The starting design is an antibody Fv modelled against a largely helical, acid-rich surface of a Streptomyces ATP-binding protein, of which the target sequence may represent one domain.

Target: MPEMDIAEQVRTLLTTRFGVDPVSVTADATLRKLGVDSLALEELRLLIEDGLEVDLEDAELTPRNSFGQLLAAVHSAAA

Starting design: VH: QVQLTESGPGLVAPSQSLSITCTVSGFSLTRKHVHWVRQPPGKGLEWLVVIEFLGNEHYNSALKSRLSISKDNSKSQVFLKMNSLQTDDTAMYYCARGILMDYWGQGTTLTVSS VL: DIELTQSPATLSVTPGDSVSLSCRASQSVNNWLHWYQQKSHESPRLLIKYASTLESGIPSRFSGSGSGTDFTLSINSVETEDFGMYFCQQNIYYPVTFGGGTKLEIK

Predicted structure:
């Protein structure tokens, strides 16, 4: 798969599908602080899998994880 | 292998309702959105509605008052209903999978005529 | 609603020619602009996703470019199997919208 700007794509999902304020999406912001609880995180994981065509089934993500940790998991699944 | 198949009535009189079914295989409706898109003869594609994998629905703004969508995850079926049909609703109706609409059914023709 | 304007409406070409099709969005869609091909009597087929990424199985003579509001689909050396309709689509915001299409036909 050609390399994509994963950070920009995931940020776009957060802002357009979850209503997250763009200025809040920093690498150290936790998903919970962004308003992404466990149910929302399941939705986000599936959207990333569908839209970016990656498999995140083995990623150990919770709302306590940061946006940067989410991006790292997506990058690892895309490699 | 991924497959989507539309089935519907073919010919309907004006003012009646359309009901069409998209039957899917090779993927789960709990993991993929399904869209309905129509195409009048010789014309372009018009997006109608999506039902998301968690059940949220989003509608074409101009058609929202006449459209409804539902699904049965266990039967792998998505249902489209459109009320108050007019002759300009004559079109091919497709269902398509996922955020990217990467798989489409072959379509089913609806003709609205007296 | 985001309006997508495709131009030209029709392109008449000879096999071997190279062509470019335009899609212009009424507001920024970032790179969430996708291209579909529809041959006569067939369903649409995804060609290019996210402005420039080829879908698996699509020939390399197809390419896409652009971001924001101006997008281009290019076909390098058109083959006879490429004739048909081409549509752009955005899904950054609901409602999802399609462009009006460009017909690629044999001269």
């Amino acid at each position: 798969m050609p390399e994509m700007d994963i950070a920009e794509q995931v940020r776009t999902l957060l802002t357009t599908r979850f209503g997250v304020d763009p200025v809040s999406v920093t690498a150290d912001a936790t998903l919970r602080k962004l308003g992404v609880d466990s149910l929302a995180l399941e939705e986000l994981r599936l959207l990333i899998e569908d839209g970016l065509e990656v498999d995140l089934e083995d990623a150990e993500l919770t709302p306590r994880n940061s946006f940067g940790q989410l991006l790292a998991a997506v990058h690892s699944a895309a490699a | 292998q991924v497959q989507l198949t539309e089935s519907g009535p073919g010919l309907v009189a004006p003012s009646q309702s359309l009901s069409i079914t998209c039957t899917v295989s090779g993927f789960s409706l709990t993991r993929k959105h399904v869209h309905w898109v129509r195409q009048p003869p010789g014309k372009g594609l018009e997006w109608l509605v999506v039902i998301e994998f968690l059940g949220n629905e989003h509608y074409n703004s101009a058609l929202k008052s006449r459209l409804s969508i539902s699904k049965d995850n266990s039967k792998s079926q998505v249902f489209l209903k459109m009320n108050s049909l007019q002759t300009d609703d004559t079109a091919m109706y497709y269902c398509a999978r996922g955020i990217l609409m990467d798989y489409w059914g072959q379509g089913t023709t609806l003709t609205v005529s007296s | 609603d985001i309006e997508l304007t495709q131009s030209p409406a029709t392109l008449s070409v000879t096999p071997g020619d190279s062509v470019s099709l335009s899609c212009r969005a009424s507001q920024s869609v970032n790179n969430w602009l996708h291209w579909y091909q529809q041959k006569s009597h067939e369903s649409p087929r995804l060609l290019i996703k996210y402005a420039s990424t080829l879908e698996s199985g699509i020939p390399s003579r197809f390419s896409g470019s652009g971001s924001g509001t101006d997008f281009t689909l290019s076909i390098n050396s058109v083959e006879t199997e490429d004739f048909g309709m081409y549509f752009c689509q955005q899904n950054i915001y609901y409602p999802v919208t399609f462009g009006g299409g460009t017909k690629l036909e044999i001269k």

All structures and binding outcomes here are computational predictions, not measurements. Binder residues carry the prefix H: (heavy chain) or L: (light chain), target residues have no prefix, and numbering is sequential along each chain rather than by an antibody scheme.

In the starting model, L:W32 and L:Y50 lie against Q9 and its neighbours, while CDR-L3 covers T12, T16 and R17. The heavy chain meets the helix running from E42 to G51, where H:F53 rests on E43, L46 and L47, and H:I99 on L47 and D50. Salt bridges join H:R31 to E49, H:K32 to D50 and L:K49 to E53. Each mutant is made from, and compared with, the current lead, which is initially this design.

L:W32N replaces a CDR-L1 tryptophan that hydrogen-bonds to Q9 and lies across Q9, T12 and L13. The mutant ranks far worse than the current lead. The model cannot place it reliably, so its contacts are unknown. Asparagine can form hydrogen bonds, but is probably too small and polar to cover the helix as the indole ring does.

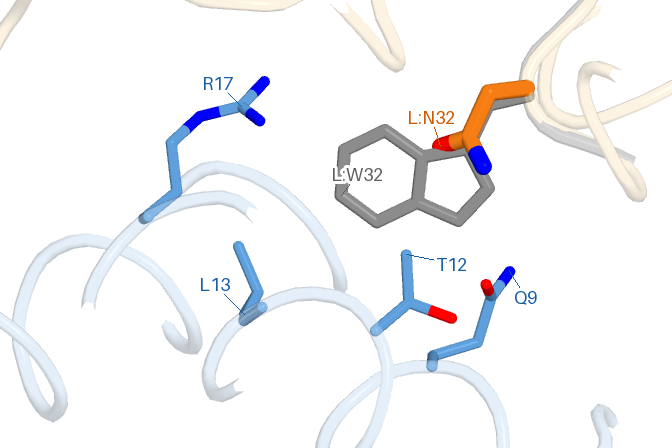
L:W32N laid onto the starting pose, with the old side chain in gray, the new one in orange and target residues Q9, T12, L13 and R17 in blue. In every panel, a dashed line is a polar contact in that particular model; the text counts only contacts that most of the models share.

L:N30R puts a long, positive side chain at a CDR-L1 position that only grazes E8 and T12. It is predicted to be strongly deleterious, and no dependable binding pose emerges. Arginine could in principle pair with E8, and the faint original contacts do not explain the loss.

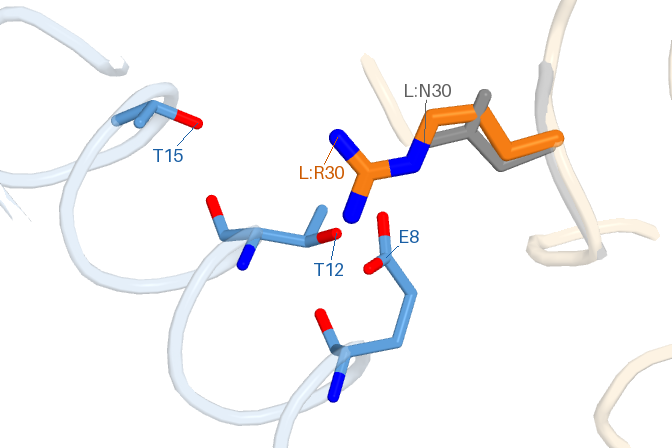
L:N30R laid onto the starting pose, beside target residues E8, T12 and T15.

H:H33N exchanges a CDR-H1 histidine, in marginal contact with L47, for a smaller amide. This mutant scores far below the current lead. Its position on the target is uncertain, and so slight a contact with L47 offers no clear reason for the drop.

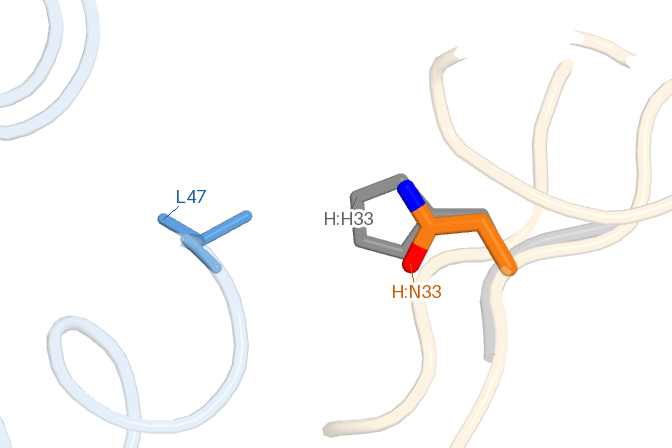
H:H33N laid onto the starting pose, beside target residue L47.

L:Y50D alters the CDR-L2 tyrosine that sits against M4, Q9 and G51 and hydrogen-bonds to the G51 backbone. The mutant comes out far behind in the prediction, without a trustworthy pose. Loss of the ring's packing surface is a likely cause, perhaps compounded by adding negative charge opposite an acidic target.

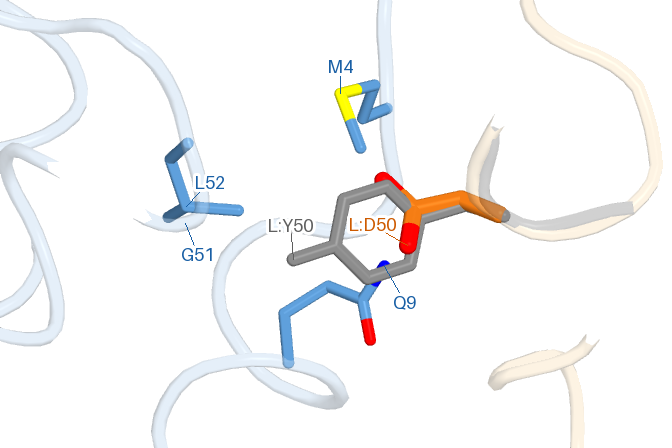
L:Y50D laid onto the starting pose, with target residues M4, Q9, G51 and L52.

In H:L100I, a CDR-H3 leucine that brushes D50 and G51 becomes its isomer. The result ranks far worse, and the model settles on no reliable arrangement of the complex. Isoleucine branches closer to the backbone and might disturb the loop's shape, although the contacts cannot establish this.

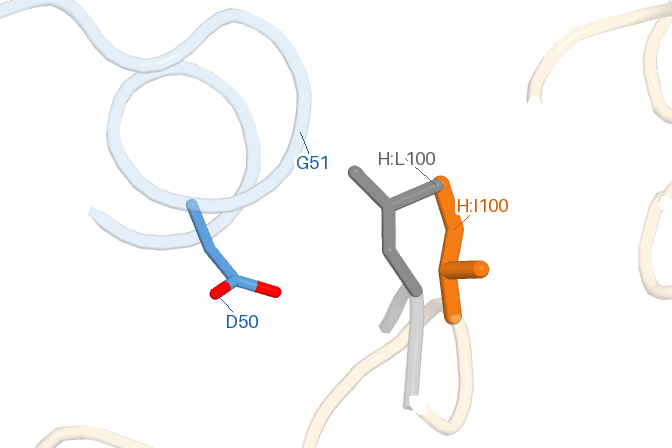
H:L100I with target residues D50 and G51.

L:E55L substitutes an uncharged, hydrophobic side chain for a CDR-L2 glutamate that lies close to the similarly charged E53. The mutation is predicted to be highly deleterious and leaves the docking uncertain. Relief of repulsion would suggest the opposite result, so the glutamate may have a role that its target contacts do not reveal.

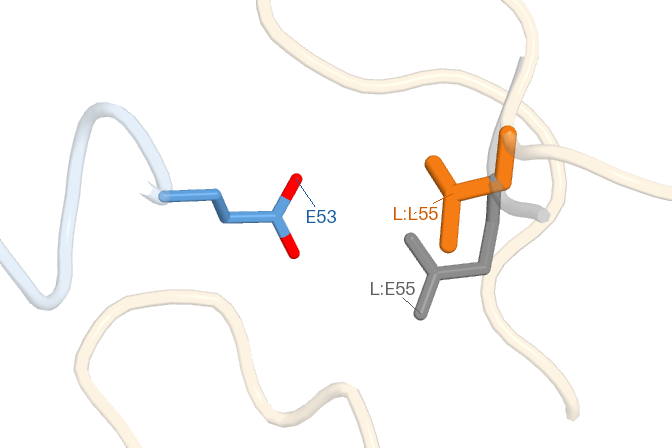
L:E55L with target residue E53.

H:G98H adds an imidazole side chain in CDR-H3, where glycine makes only glancing contact with D50. The mutant scores far below the current lead and cannot be positioned with confidence. The site may lack room for a ring, or the loop may need the backbone freedom of glycine.

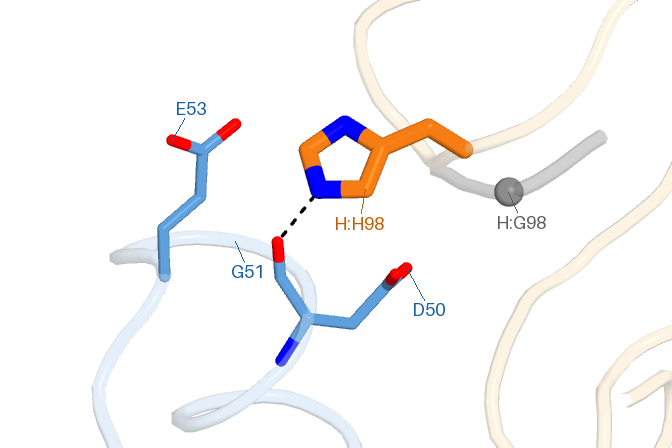
H:G98H with target residues D50, G51 and E53.

L:Y50Q places a neutral amide where tyrosine contacts M4, Q9 and G51 and bonds to the G51 backbone. It ranks far worse, again with no credible pose. Because glutamine is uncharged, the missing aromatic ring is a better common explanation for this result and that of L:Y50D than repulsion alone.

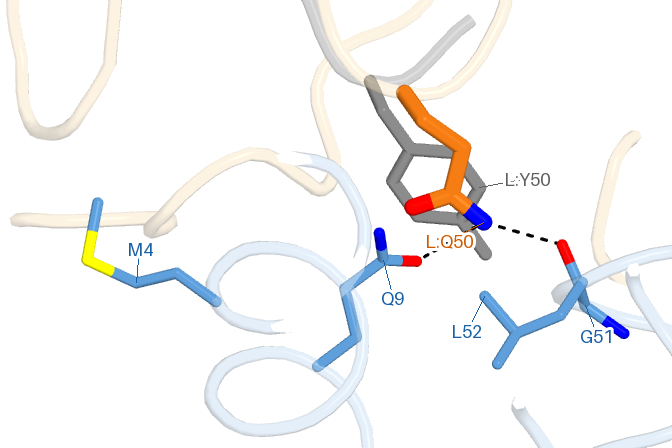
L:Y50Q with target residues M4, Q9, G51 and L52.

H:H33E introduces an acid in place of the CDR-H1 histidine that lightly touches L47. The mutant comes out ahead in the prediction and becomes the current lead, so H:H33E is carried forward. The glutamate itself lies near D50, a like-charge pairing that does not explain the gain. Elsewhere, H:F53 now reaches D50, L:N30 hydrogen-bonds to T12, and the L:I92 backbone hydrogen-bonds to T16. The benefit may therefore be indirect, arising from small adjustments across the interface. Simply removing histidine is unlikely to be the cause, given the result with asparagine.

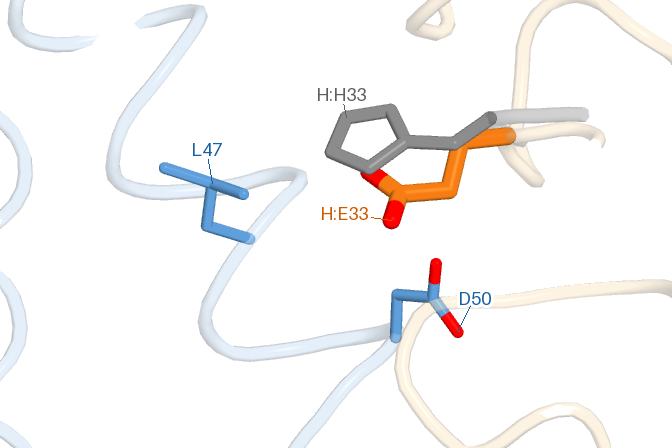
H:H33E with target residues L47 and D50.

L:I92R changes a CDR-L3 isoleucine that rests on T12 and T16 while its backbone hydrogen-bonds to T16 and R17. The prediction puts this mutant far behind the current lead. Arginine only skims T12, T16 and R17, the backbone bonds are gone, and L:N30 loses its bond to T12. A compact hydrophobic side chain probably seats the loop close enough for its main chain to engage the helix.

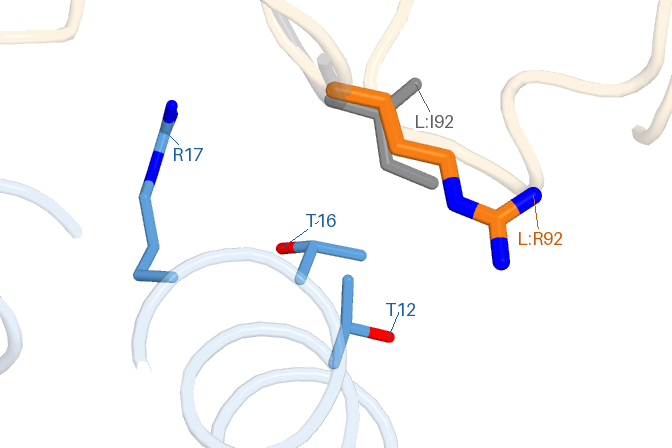
L:I92R with target residues T12, T16 and R17.

H:L54I moves the branch point of a CDR-H2 leucine that, in the current lead, contacts E42, E43 and L46. The mutant ranks worse. Isoleucine retains only E43, and the model also loses the packing of H:F53 with D50 and of L:I92 with T16, along with the bond from L:N30 to T12. Reach across this part of the helix appears to matter more than hydrophobicity alone.

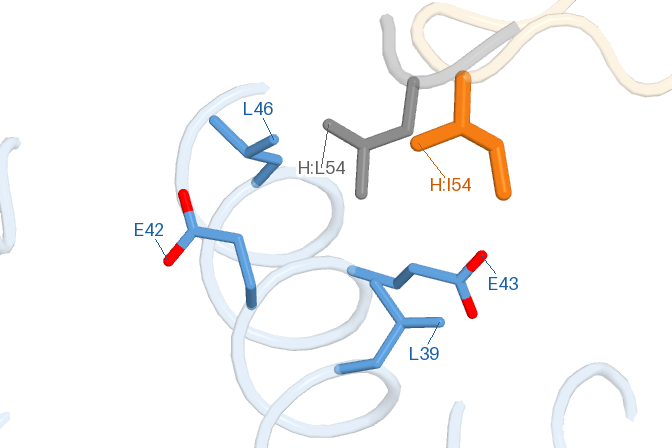
H:L54I with target residues L39, E42, E43 and L46.

H:K32Y replaces the CDR-H1 lysine that forms a salt bridge with D50. It is predicted to be strongly deleterious. Tyrosine lies against D50 but cannot complement its charge, and the Fv shifts on the target. H:F53 loses its packing with D50, H:L54 with L46 and H:I99 with G51, which suggests that the salt bridge helps hold the heavy-chain loops in register.

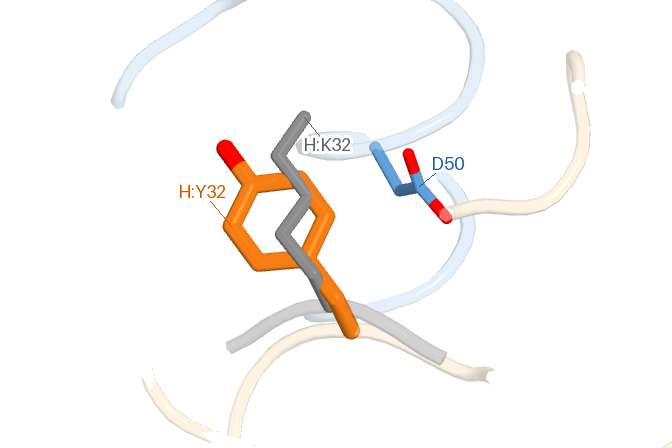
H:K32Y with target residue D50.

H:L54R puts arginine in place of the CDR-H2 leucine lying against E42, E43 and L46. This mutant scores above the current lead and replaces it, so both H:H33E and H:L54R are carried forward. Arginine forms salt bridges with E42 and E43, although the L:I92 backbone bond to T16 is lost. A long, positive side chain probably suits these adjacent carboxylates better than leucine or isoleucine, neither of which can offset their charge.

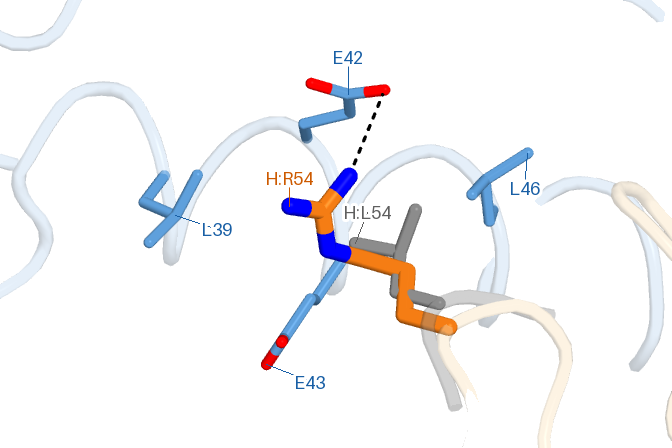
H:L54R with target residues L39, E42, E43 and L46.

H:F53I trades a CDR-H2 aromatic ring, now resting on L46 and L47, for a smaller aliphatic group. The mutation is predicted to be roughly neutral and is not retained. Isoleucine keeps the contact with L46 but not L47, while the H:E33 backbone gains a hydrogen bond to D50. These changes may offset each other, and the ring does not seem essential here.

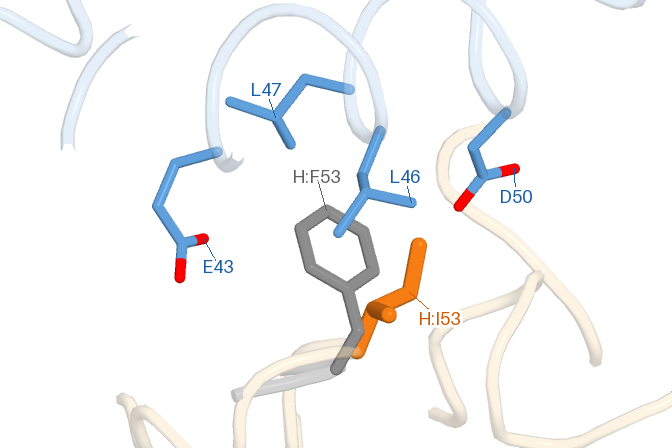
H:F53I with target residues E43, L46, L47 and D50.

H:K32Q offers a flexible, polar but uncharged substitute for the lysine paired with D50. The mutant comes out far behind in the prediction. Glutamine scarcely contacts D50, and H:I99 no longer lies against G51. Since both an aromatic residue and an amide fare poorly here, positive charge is probably the feature that matters.

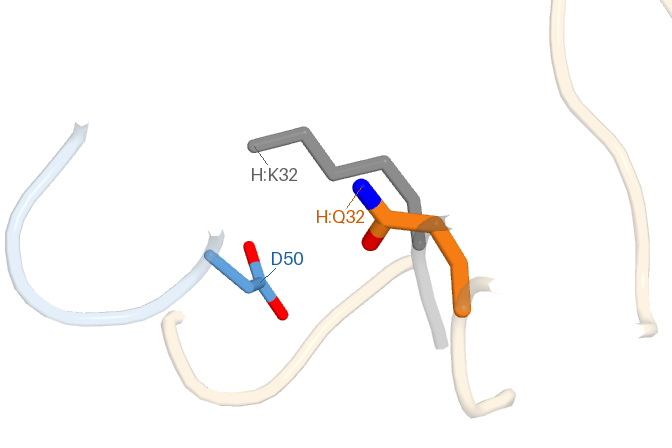
H:K32Q with target residue D50.

H:G98R introduces a large, positive side chain at the CDR-H3 glycine that grazes D50. It ranks far worse than the current lead. Arginine nevertheless packs against D50 and E53, forms salt bridges with both and hydrogen-bonds to the D50 backbone. Meanwhile, H:K32 loses its salt bridge with D50, so the new contacts may come at the expense of a more valuable one. Together with H:G98H, this suggests that the position tolerates bulk poorly, even when the charge is complementary.

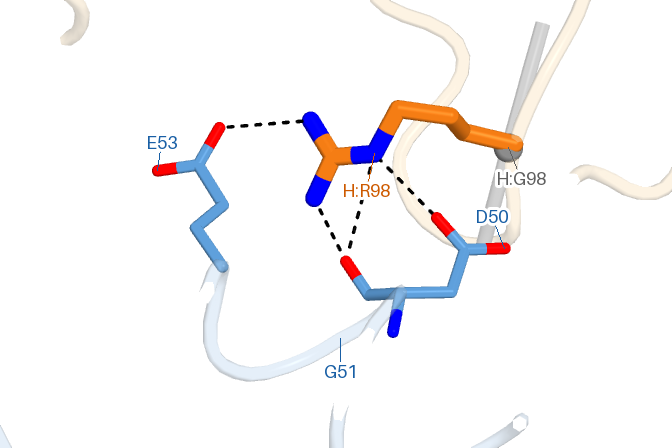
H:G98R with target residues D50, G51 and E53.

L:Y50Q, now in the presence of H:H33E and H:L54R, replaces the tyrosine that still covers M4, Q9 and G51 and bonds to the G51 backbone. The mutant scores far below the current lead. Glutamine keeps the backbone bond and adds one to Q9, but does not reproduce the ring's packing. L:W32 loses its own hydrogen bond to Q9, and H:I99 loses its packing with G51. New contacts from H:L100 and L:W32 to G51, and from L:K49 to E53, evidently do not compensate. As with the earlier substitutions here, the likeliest deficit is aromatic surface.

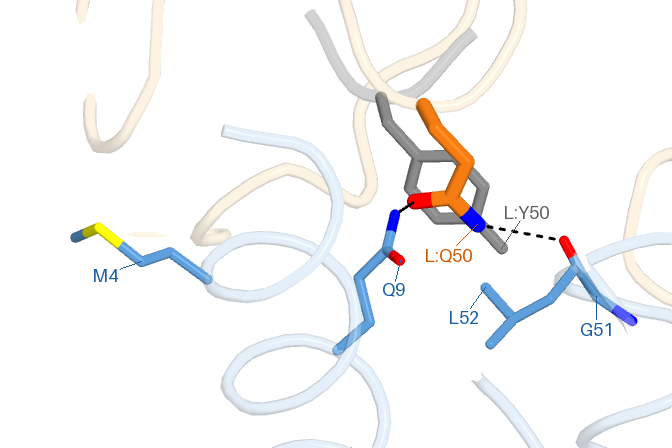
L:Y50Q beside target residues M4, Q9, G51 and L52.

The best design overall carries H:H33E and H:L54R with an unchanged light chain. It ranks far better than the starting design, and its interface is predicted with confidence.

Final design: VH: QVQLTESGPGLVAPSQSLSITCTVSGFSLTRKEVHWVRQPPGKGLEWLVVIEFRGNEHYNSALKSRLSISKDNSKSQVFLKMNSLQTDDTAMYYCARGILMDYWGQGTTLTVSS VL: DIELTQSPATLSVTPGDSVSLSCRASQSVNNWLHWYQQKSHESPRLLIKYASTLESGIPSRFSGSGSGTDFTLSINSVETEDFGMYFCQQNIYYPVTFGGGTKLEIK

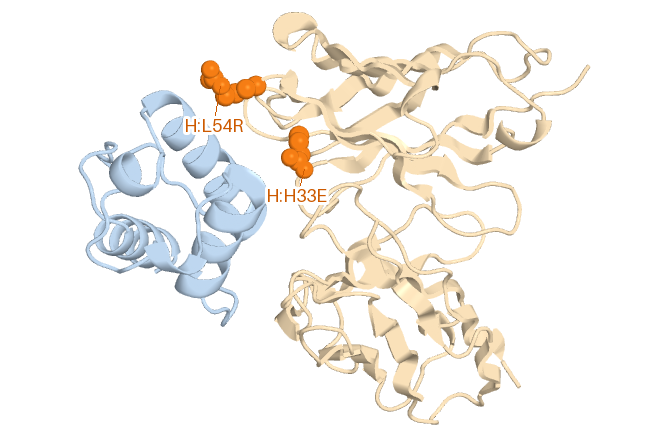
The whole final complex, with the target in pale blue, the binder in pale orange and the side chains changed by H:H33E and H:L54R as orange spheres.

Against this target, the predictions favor positive charge at specific sites along the acidic helix: lysine at H:32 for D50 and arginine at H:54 for E42 and E43. The salt bridges from H:R31 to E49 and L:K49 to E53 persist, as does the contact of H:I99 with D50, but no mutant tests them. Glutamate is favored over histidine or asparagine at H:33, for reasons its own contacts leave unclear. Around Q9 and T12, the models prefer packing, with tryptophan at L:32, tyrosine at L:50 and isoleucine at L:92, whose backbone bonds to R17. At H:53, either phenylalanine or isoleucine serves against L46.

The predictions disfavor small polar replacements for L:W32 and L:Y50, loss of charge at H:32, bulk at H:G98, and arginine at L:30 or L:92. They also argue against some changes that look safe, namely exchanging leucine for isoleucine at H:54 or H:100, and replacing L:E55 with leucine despite the nearby E53. In these models, added positive charge is favored where it reaches the target's acids while leaving the H:K32 salt bridge and the light-chain packing intact.